# Substitutions in a nanobody against ribosomal protein bS16

The target is small ribosomal subunit protein bS16 from Nitrosomonas europaea.

Target sequence: MVVVRLARGGAKKRPFYSMVVADSRNRRDGKFIERVGFYNPRATGGEESLRIQMDRLTYWQSKGAQLSDTVSRLVKQFGRQQKAAQPQE

Starting nanobody, numbered sequentially rather than by an antibody scheme: ELQLVESGGGLVQAGGSLTVSCAASGFTVSDSMLHWSRQAPGKERELVATIFSEGYRYYADTVKGRFTISRDNAKNTLYLQMNSLKPEDTAMYYCARAAIRRLGRTYWGQGTQVTVSG

Backbone model:
């Protein structure tokens, strides 16, 4: 089964997560098919904390990929963050 | 039963405008992440726009500034307003409800044809 989940990387005490498409049987931080975004919980100084490549995420969902619970929450967070950054109408 | 029914497609001259609609039943559009995608003959289906449940709207680079995704929660309907249409926009247009849970799948409508001549 193909899933979209976080894979931990980055330095000790400064984790960085890649949002990846992978076979669900693979280890969380192991082999993956495609990176479709990232989450940097320690982002500072104008660094992006969360980026999602919507065209790639949607493509894999059209192929049956399912989101992990964490990715589902981050997709909603992405929507809120992007909404707050939109010009008021 | 979940249903998505697109309508409003047709023939439009280049530079013209058209709005396509997607009537939803079996779920609430305000609680959903919804897409418009399109597929031209011989090509892969490609994402055009997404509206998030929180109201954020995402657009593919090829349509930014020309297309607007919106929804009417009272009518439970998704819209795509298309302006400055180009022949390259010719495709079957599909609305979809995104799968965002482990057991869910993306539900697609049957599509509505948009043809841009000129």
């Amino acid at each position: 089964m193909v899933v979209v989940r976080l894979a931990r990387g980055g330095a000790k005490k400064r984790p960085f997560y890649s949002m990846v498409v992978a076979d669900s049987r693979n280890r969380r931080d192991g082999k993956f098919i495609e990176r479709v975004g990232f989450y940097n919980p320690r982002a500072t100084g104008g660094e992006e904390s969360l980026r999602i490549q919507m065209d790639r995420l949607t493509y894999w969902q059209s192929k049956g990929a399912q989101l992990s619970d964490t990715v589902s929450r981050l997709v909603k967070q992405f929507g809120r963050q992007q909404k707050a950054a939109q010009p008021q109408e | 039963e979940l249903q998505l029914v697109e309508s409003g497609g047709g023939l439009v001259q280049a530079g013209g405008s058209l709005t396509v609609s997607c009537a939803a039943s079996g779920f609430t559009v305000s609680d959903s992440m919804l897409h418009w995608s399109r597929q031209a003959p011989g090509k892969e289906r490609e994402l055009v726009a997404t509206i998030f449940s929180e109201g954020y709207r995402y657009y593919a680079d090829t349509v930014k500034g020309r297309f607007t995704i919106s929804r009417d929660n009272a009518k439970n309907t998704l819209y795509l307003q298309m302006n400055s249409l180009k022949p390259e926009d010719t495709a079957m247009y599909y609305c979809a409800r995104a799968a965002i849970r482990r057991l869910g799948r993306t539900y697609w409508g049957q599509g509505t044809q948009v043809t841009v001549s000129g």

All structures and effects on binding described here are computed predictions, not laboratory measurements.

Mutant 1. Arg102Trp, in the binder's CDR3, is predicted to be neutral. Arginine forms a salt bridge with target Asp69, whereas tryptophan only grazes that residue. Since the charge pair is lost at no apparent cost, it probably contributes little. The starting design remains the baseline.

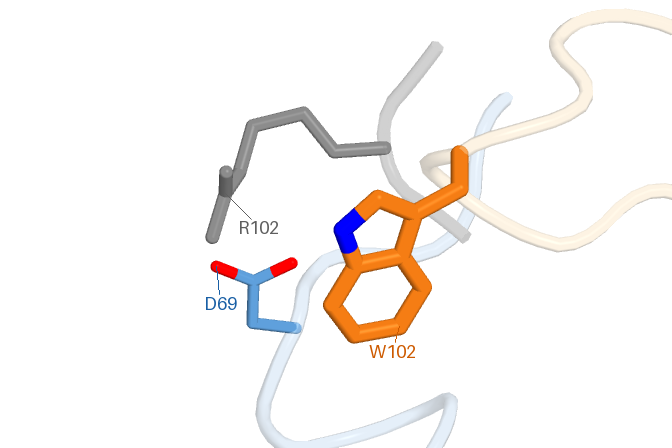
Arg102Trp beside target Asp69, with the old binder laid onto the new pose, the old side chain in gray, the new one in orange and the target in blue. Dashes in these pictures mark polar contacts in a single prediction; a bond that most other predictions lack is treated as absent in the text.

Mutant 2. Phe52Val in CDR2, together with Arg101His in CDR3, ranks worse. Phe52 rests against target Met54, Phe78 and Gly79, while Arg101 has no consistent partner, and the mutant cannot be placed reliably on the target. Valine may be too short to cover this hydrophobic patch, although the two substitutions are not tested apart.

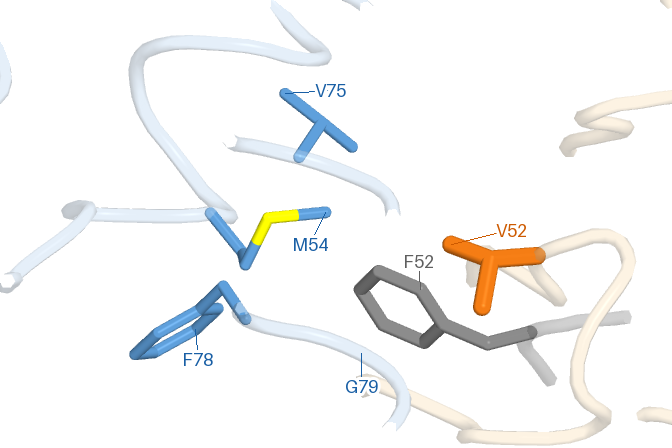
Phe52Val with target Met54, Val75, Phe78 and Gly79.

Mutant 3. The CDR2 pair Gly55Ala and Tyr58Lys comes out far behind in the prediction. In the baseline, Gly55 brushes target Lys83 and Tyr58 lies against target Met54; the mutant's binding position is uncertain. Lysine may be a poor partner for the nonpolar methionine, or alanine may strain a turn that depends on glycine's flexibility.

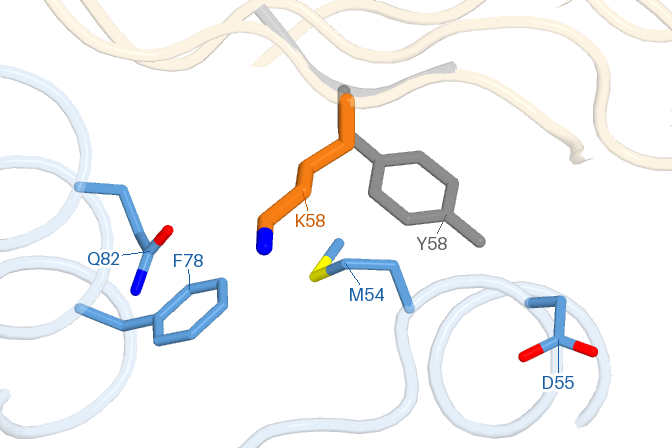
Tyr58Lys, with the mutant laid onto the earlier design's pose, near target Met54, Asp55, Phe78 and Gln82.

Mutant 4. Glu54Ser in CDR2 ranks better and becomes the baseline. Glutamate simply leans on target Arg80, with no salt bridge despite the opposite charges. Serine keeps that contact, adds one with Lys83 and hydrogen bonds to the backbone of Gly79. Its short side chain seems to fit close against the target helix, where the hydroxyl can reach the main chain.

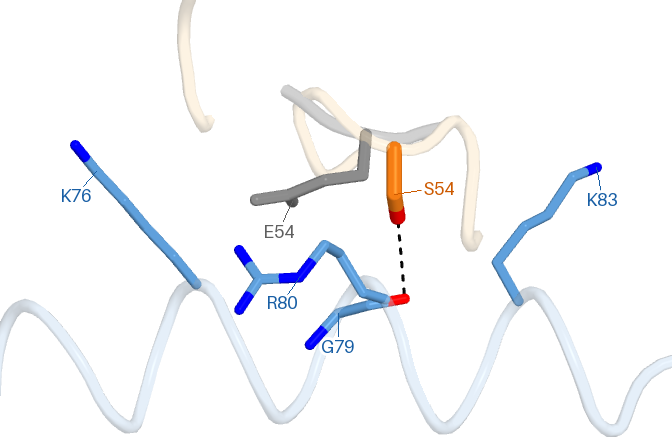
Glu54Ser with target Lys76, Gly79, Arg80 and Lys83.

Mutant 5. Ser54Phe is predicted to be strongly deleterious. Phenylalanine has no hydroxyl to replace serine's hydrogen bond to target Gly79, and no dependable arrangement of the complex emerges. The ring is probably too bulky for the space that serine occupies beside target Arg80 and Lys83.

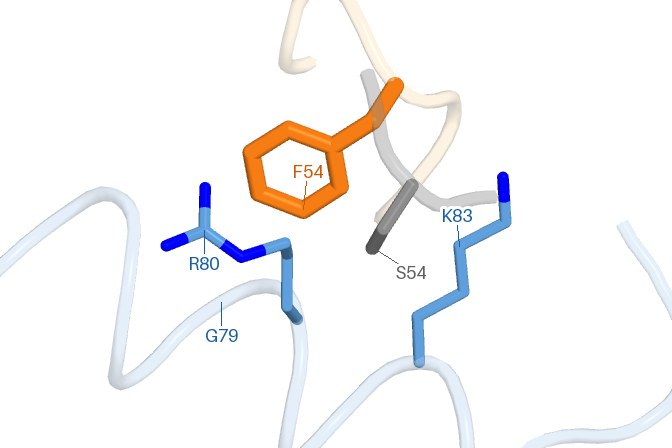
Ser54Phe with target Gly79, Arg80 and Lys83.

Mutant 6. Ala98Ser in CDR3 ranks level with the baseline and is not kept. Alanine makes only glancing contact with target Gln61, and serine turns this into a hydrogen bond. The new bond may do little more than repay the cost of taking two polar groups away from water.

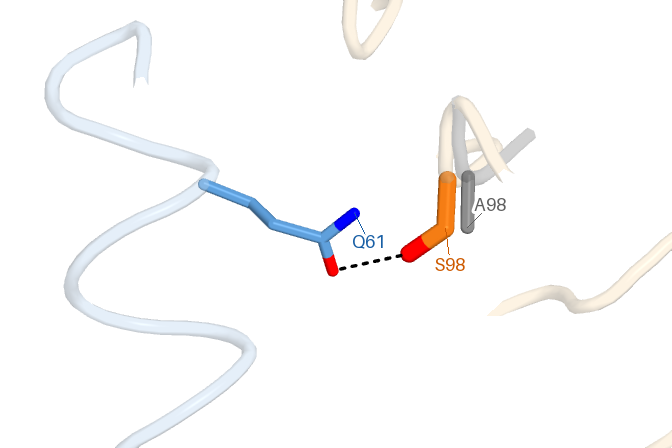
Ala98Ser beside target Gln61.

Mutant 7. With Tyr56His in CDR2, the design ranks far worse. Tyrosine lies across Gln82, Lys83 and Gln86 near the target's C-terminus, while the histidine mutant has no well-defined placement. These target residues have polar tips but also methylene groups on which a ring can rest, and the smaller, more polar imidazole may cover them poorly.

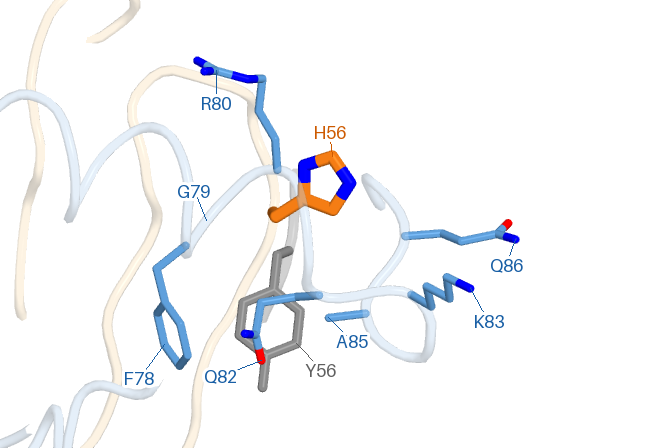
Tyr56His with target residues including Gly79, Gln82, Lys83 and Gln86.

Mutant 8. Combining Ser54Asp with Arg102Lys puts the design far behind in the prediction. Asp54 still touches target Arg80 and makes a backbone hydrogen bond with Lys83, but serine's bond to Gly79 is gone. Lys102 settles against target Asp69, which Arg102 only skims in this baseline. The lost serine bond is a plausible cause, though neither substitution is isolated.

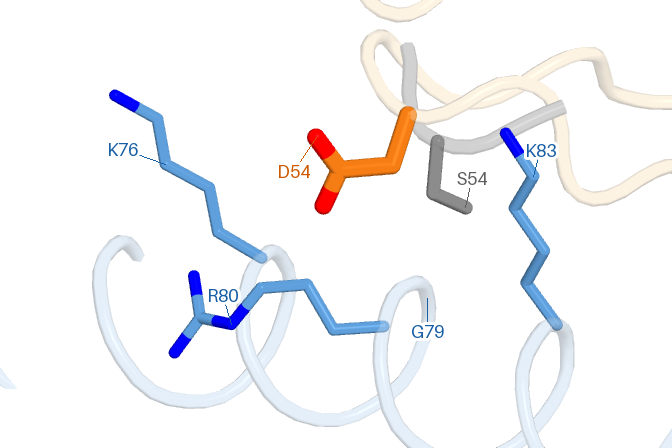
Ser54Asp with target Lys76, Gly79, Arg80 and Lys83.

Mutant 9. Tyr56Arg ranks far worse. The ring that covers target Gln82, Lys83 and Gln86 gives way to a flexible, positively charged chain, and the modelled complex is too uncertain to show new contacts. Both the loss of aromatic packing and repulsion from target Lys83 could contribute.

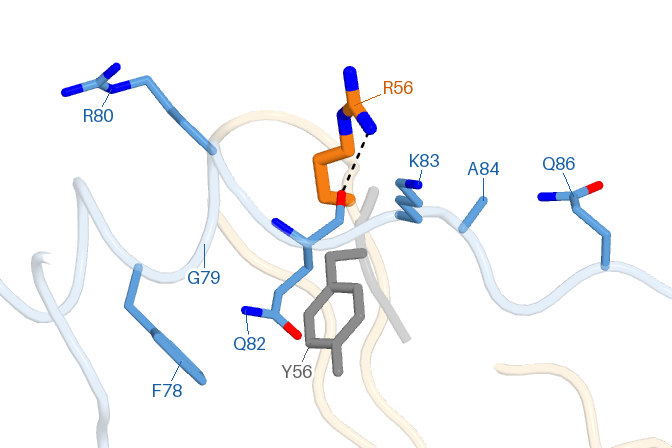
Tyr56Arg with target residues including Arg80, Gln82, Lys83 and Gln86.

Mutant 10. Ser54Glu plus Tyr56Phe is predicted to be deleterious. Phe56 retains tyrosine's contacts with target Gln82, Lys83 and Gln86, but Glu54 keeps only Arg80, giving up Lys83 and the bond to Gly79. In CDR3, the backbone hydrogen bonds from Ala99 to target Gln61 and from Ile100 to target Ser72 also disappear. The return to glutamate is the likelier cause, since it reverses mutant 4.

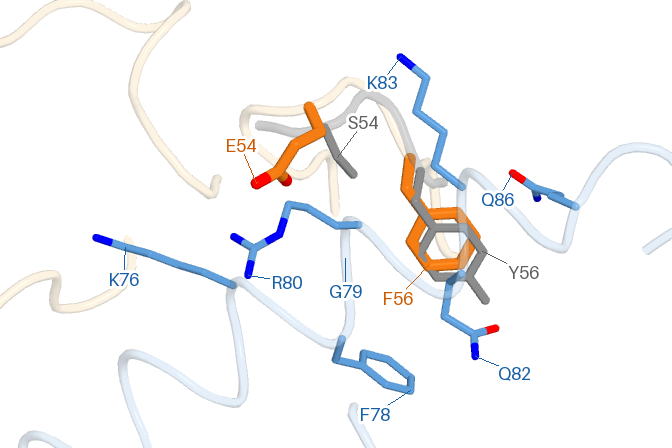
Tyr56Phe and Ser54Glu with target residues including Gly79, Arg80, Gln82, Lys83 and Gln86.

Mutant 11. Tyr58Gln comes out behind in the prediction. Both side chains sit against target Met54, so the contacts alone do not explain the drop. One possibility is that a flat aromatic face suits methionine better than a flexible polar amide does, which would also fit the lysine in mutant 3.

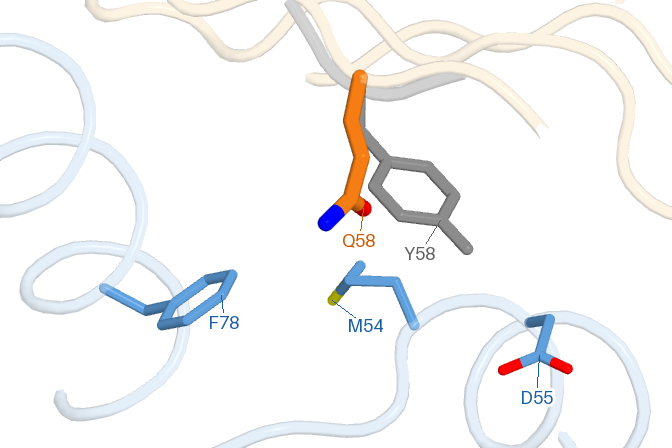
Tyr58Gln with target Met54, Asp55 and Phe78.

Mutant 12. Ile100Tyr in CDR3 leaves the ranking essentially unchanged, and isoleucine stays. Tyrosine preserves the backbone hydrogen bond to target Ser72 and the contact with Lys76, and it also reaches Val75. The added contact brings no predicted gain, perhaps because accommodating a large ring with a polar tip has a cost of its own.

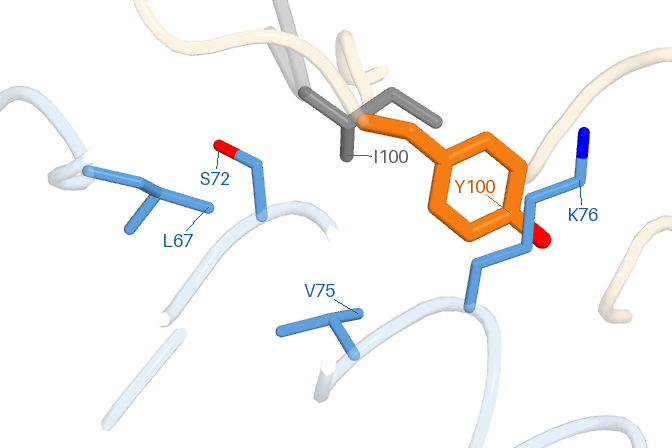
Ile100Tyr with target Leu67, Ser72, Val75 and Lys76.

Mutant 13. On its own, Tyr56Phe is predicted to be neutral and is not carried forward. Phenylalanine covers target Gln82, Lys83 and Gln86 as tyrosine does, suggesting that the six-membered ring matters and the hydroxyl is dispensable. This strengthens the case that glutamate accounts for the loss in mutant 10.

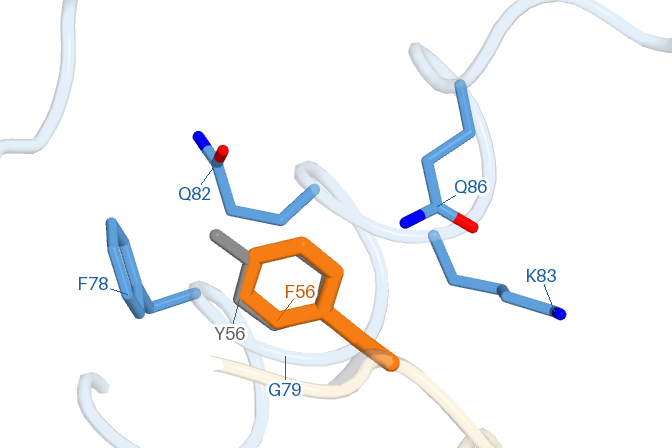
Tyr56Phe with target Phe78, Gly79, Gln82, Lys83 and Gln86.

Mutant 14. Ile100Leu comes out ahead in the prediction and joins Ser54 in the baseline. Leucine holds the backbone hydrogen bond to target Ser72 and the packing against Lys76 while adding Val75. Tyrosine reaches the same residues without benefit, so the advantage probably lies in shape. Branching one carbon farther out than isoleucine may let leucine fit snugly against the helix without the bulk of a ring.

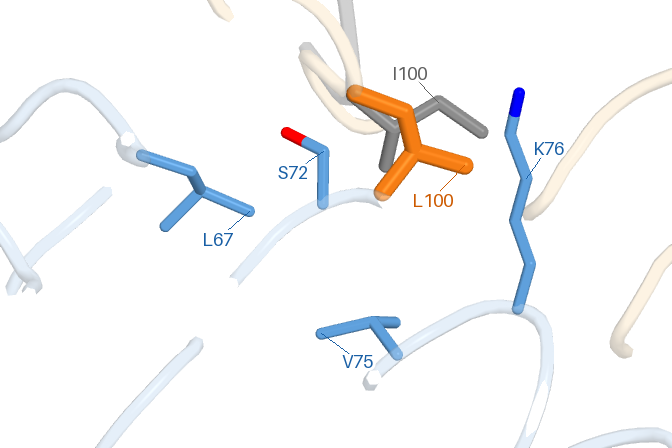
Ile100Leu with target Leu67, Ser72, Val75 and Lys76.

Mutant 15. Tyr56Asn ranks far worse. Asparagine hydrogen bonds to the target backbone at Gly79 and Gln82 and still touches Gln82, but it loses Lys83 and Gln86. Nearby, binder Ser54 also loses target Lys83, while binder Phe52 and Tyr58 pick up target Gln82 and Phe78, respectively. The new bonds and contacts apparently cannot replace the broad surface of the ring.

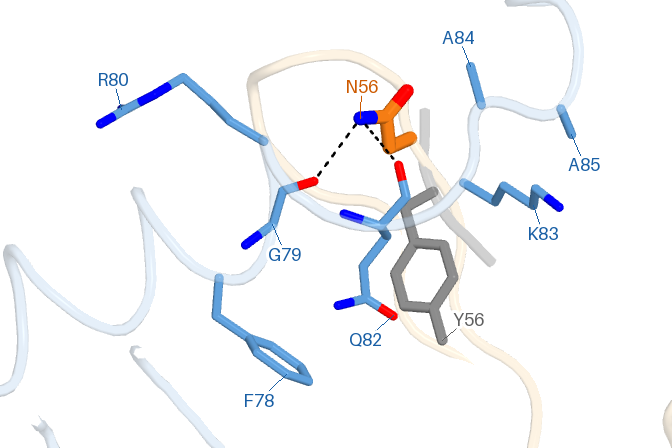
Tyr56Asn with target residues including Phe78, Gly79, Gln82 and Lys83.

Mutant 16. Phe52Ser is predicted to be strongly deleterious. The phenyl ring that meets target Met54, Phe78 and Gly79 is replaced by a small polar group, and the binder no longer finds a convincing position. Together with mutant 2, this suggests that the patch needs a large hydrophobic partner.

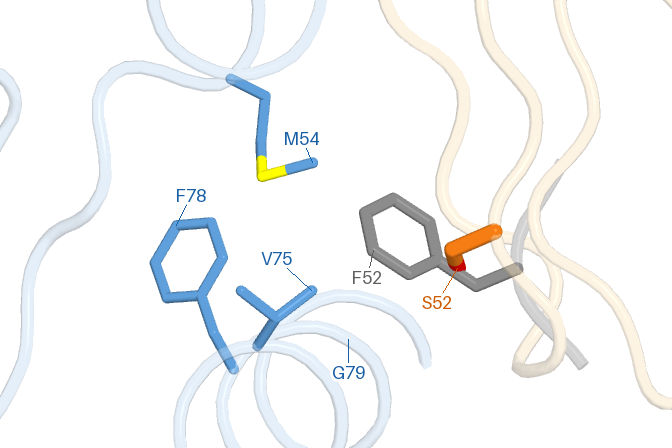
Phe52Ser with target Met54, Val75, Phe78 and Gly79.

Mutant 17. Tyr58Asp in CDR2 with Thr106Gln in CDR3 falls far behind in the prediction. Tyr58 covers target Met54 in the baseline, whereas Thr106 hardly reaches target Gln61; the mutant's contacts cannot be assigned with confidence. A charge in place of the ring is the more likely problem, given the other substitutions at binder position 58, but a contribution from Gln106 cannot be excluded.

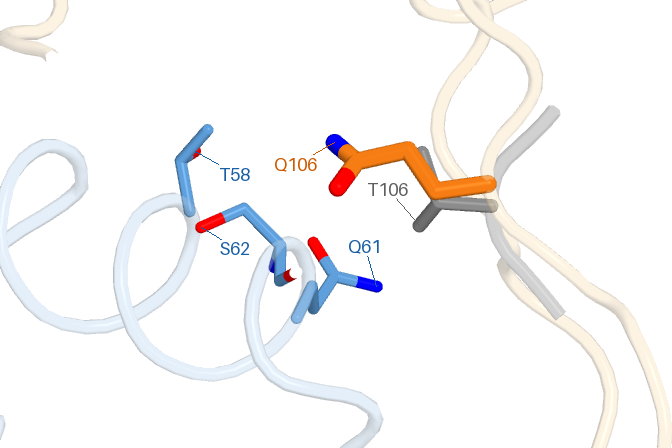
Thr106Gln with target Thr58, Gln61 and Ser62.

Mutant 18. Met33Leu in CDR1 with Arg102Trp in CDR3 is predicted to be beneficial, and both enter the baseline. Met33 contacts target Met54 and Val75, while leucine only brushes Val75. Arg102 skims target residues Gln66 to Asp69, whereas tryptophan lies against Met1, Val3, Gln66, Leu67 and Ser68. Binder Leu103 and Gly104 gain backbone hydrogen bonds to target Gln66, and binder Tyr56 gains contact with target Gly79. The indole may anchor CDR3 on this partly hydrophobic surface. However, Arg102Trp alone is neutral in mutant 1, so any benefit from it may depend on Leu33, Ser54 or Leu100, and neither substitution can take sole credit.

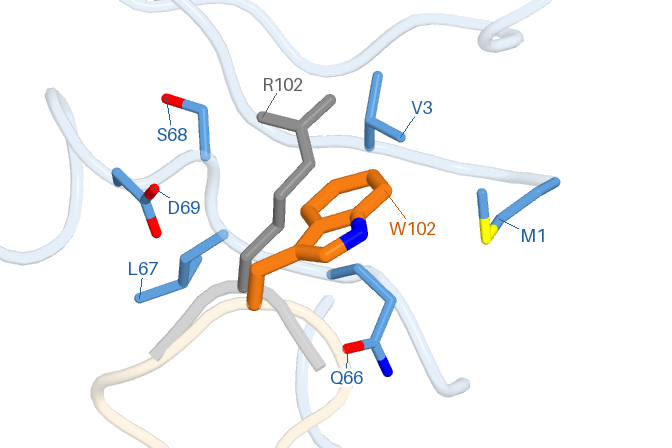
Arg102Trp with target Met1, Val3, Gln66, Leu67, Ser68 and Asp69.

The best design overall is mutant 18, which carries Met33Leu, Glu54Ser, Ile100Leu and Arg102Trp. It ranks far better than the starting nanobody, and its interface is predicted with confidence.

Final sequence: ELQLVESGGGLVQAGGSLTVSCAASGFTVSDSLLHWSRQAPGKERELVATIFSSGYRYYADTVKGRFTISRDNAKNTLYLQMNSLKPEDTAMYYCARAALRWLGRTYWGQGTQVTVSG

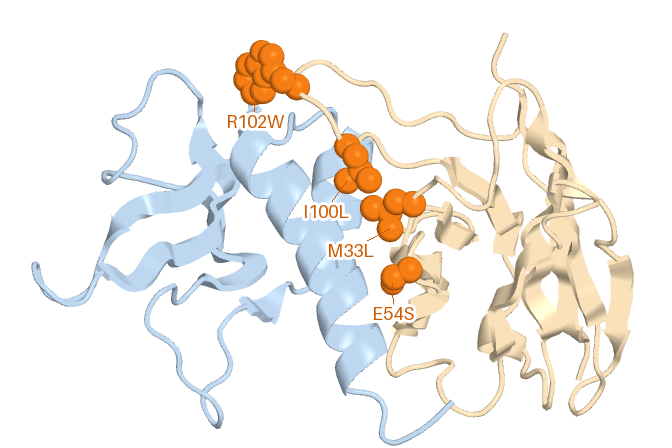
The whole final complex, with the target in pale blue, the binder in pale orange and the side chains that differ from the start as orange spheres.

Against bS16, the predictions favor a CDR2 that lays aromatic rings on the target's helices. Binder Phe52 covers target Met54, Phe78 and Gly79, and binder Tyr58 adds a further ring against Met54. Position 56 accepts tyrosine or phenylalanine along target Gln82 and Lys83. At binder position 54, the preferred residue among those tried is serine, which is small and can hydrogen bond to the backbone of target Gly79.

In CDR3, the predictions favor leucine at position 100, against target Val75 and Lys76. They also favor tryptophan at 102, in combination with Leu33, against the target's N-terminus and its Gln66 to Ser68 loop. Backbone hydrogen bonds tie CDR3 to target Gln61, Gln66 and Ser72. The rest of the modelled interface is not probed by substitution: binder His35 meets target Thr58, binder Leu47 meets target Met54, Asp55 and Thr58, binder Trp108 meets target Ser62, and binder Glu44 forms a salt bridge with target Lys63.

The predictions disfavor replacing the rings at binder positions 52, 56 and 58 with small, more polar or charged side chains. Designs with a bulky or acidic residue at position 54 also rank worse, even though the neighboring target residues are basic. An extra hydrogen bond or a complementary charge is not enough by itself, and the designs that rank best keep their aromatic packing while fitting closely around it.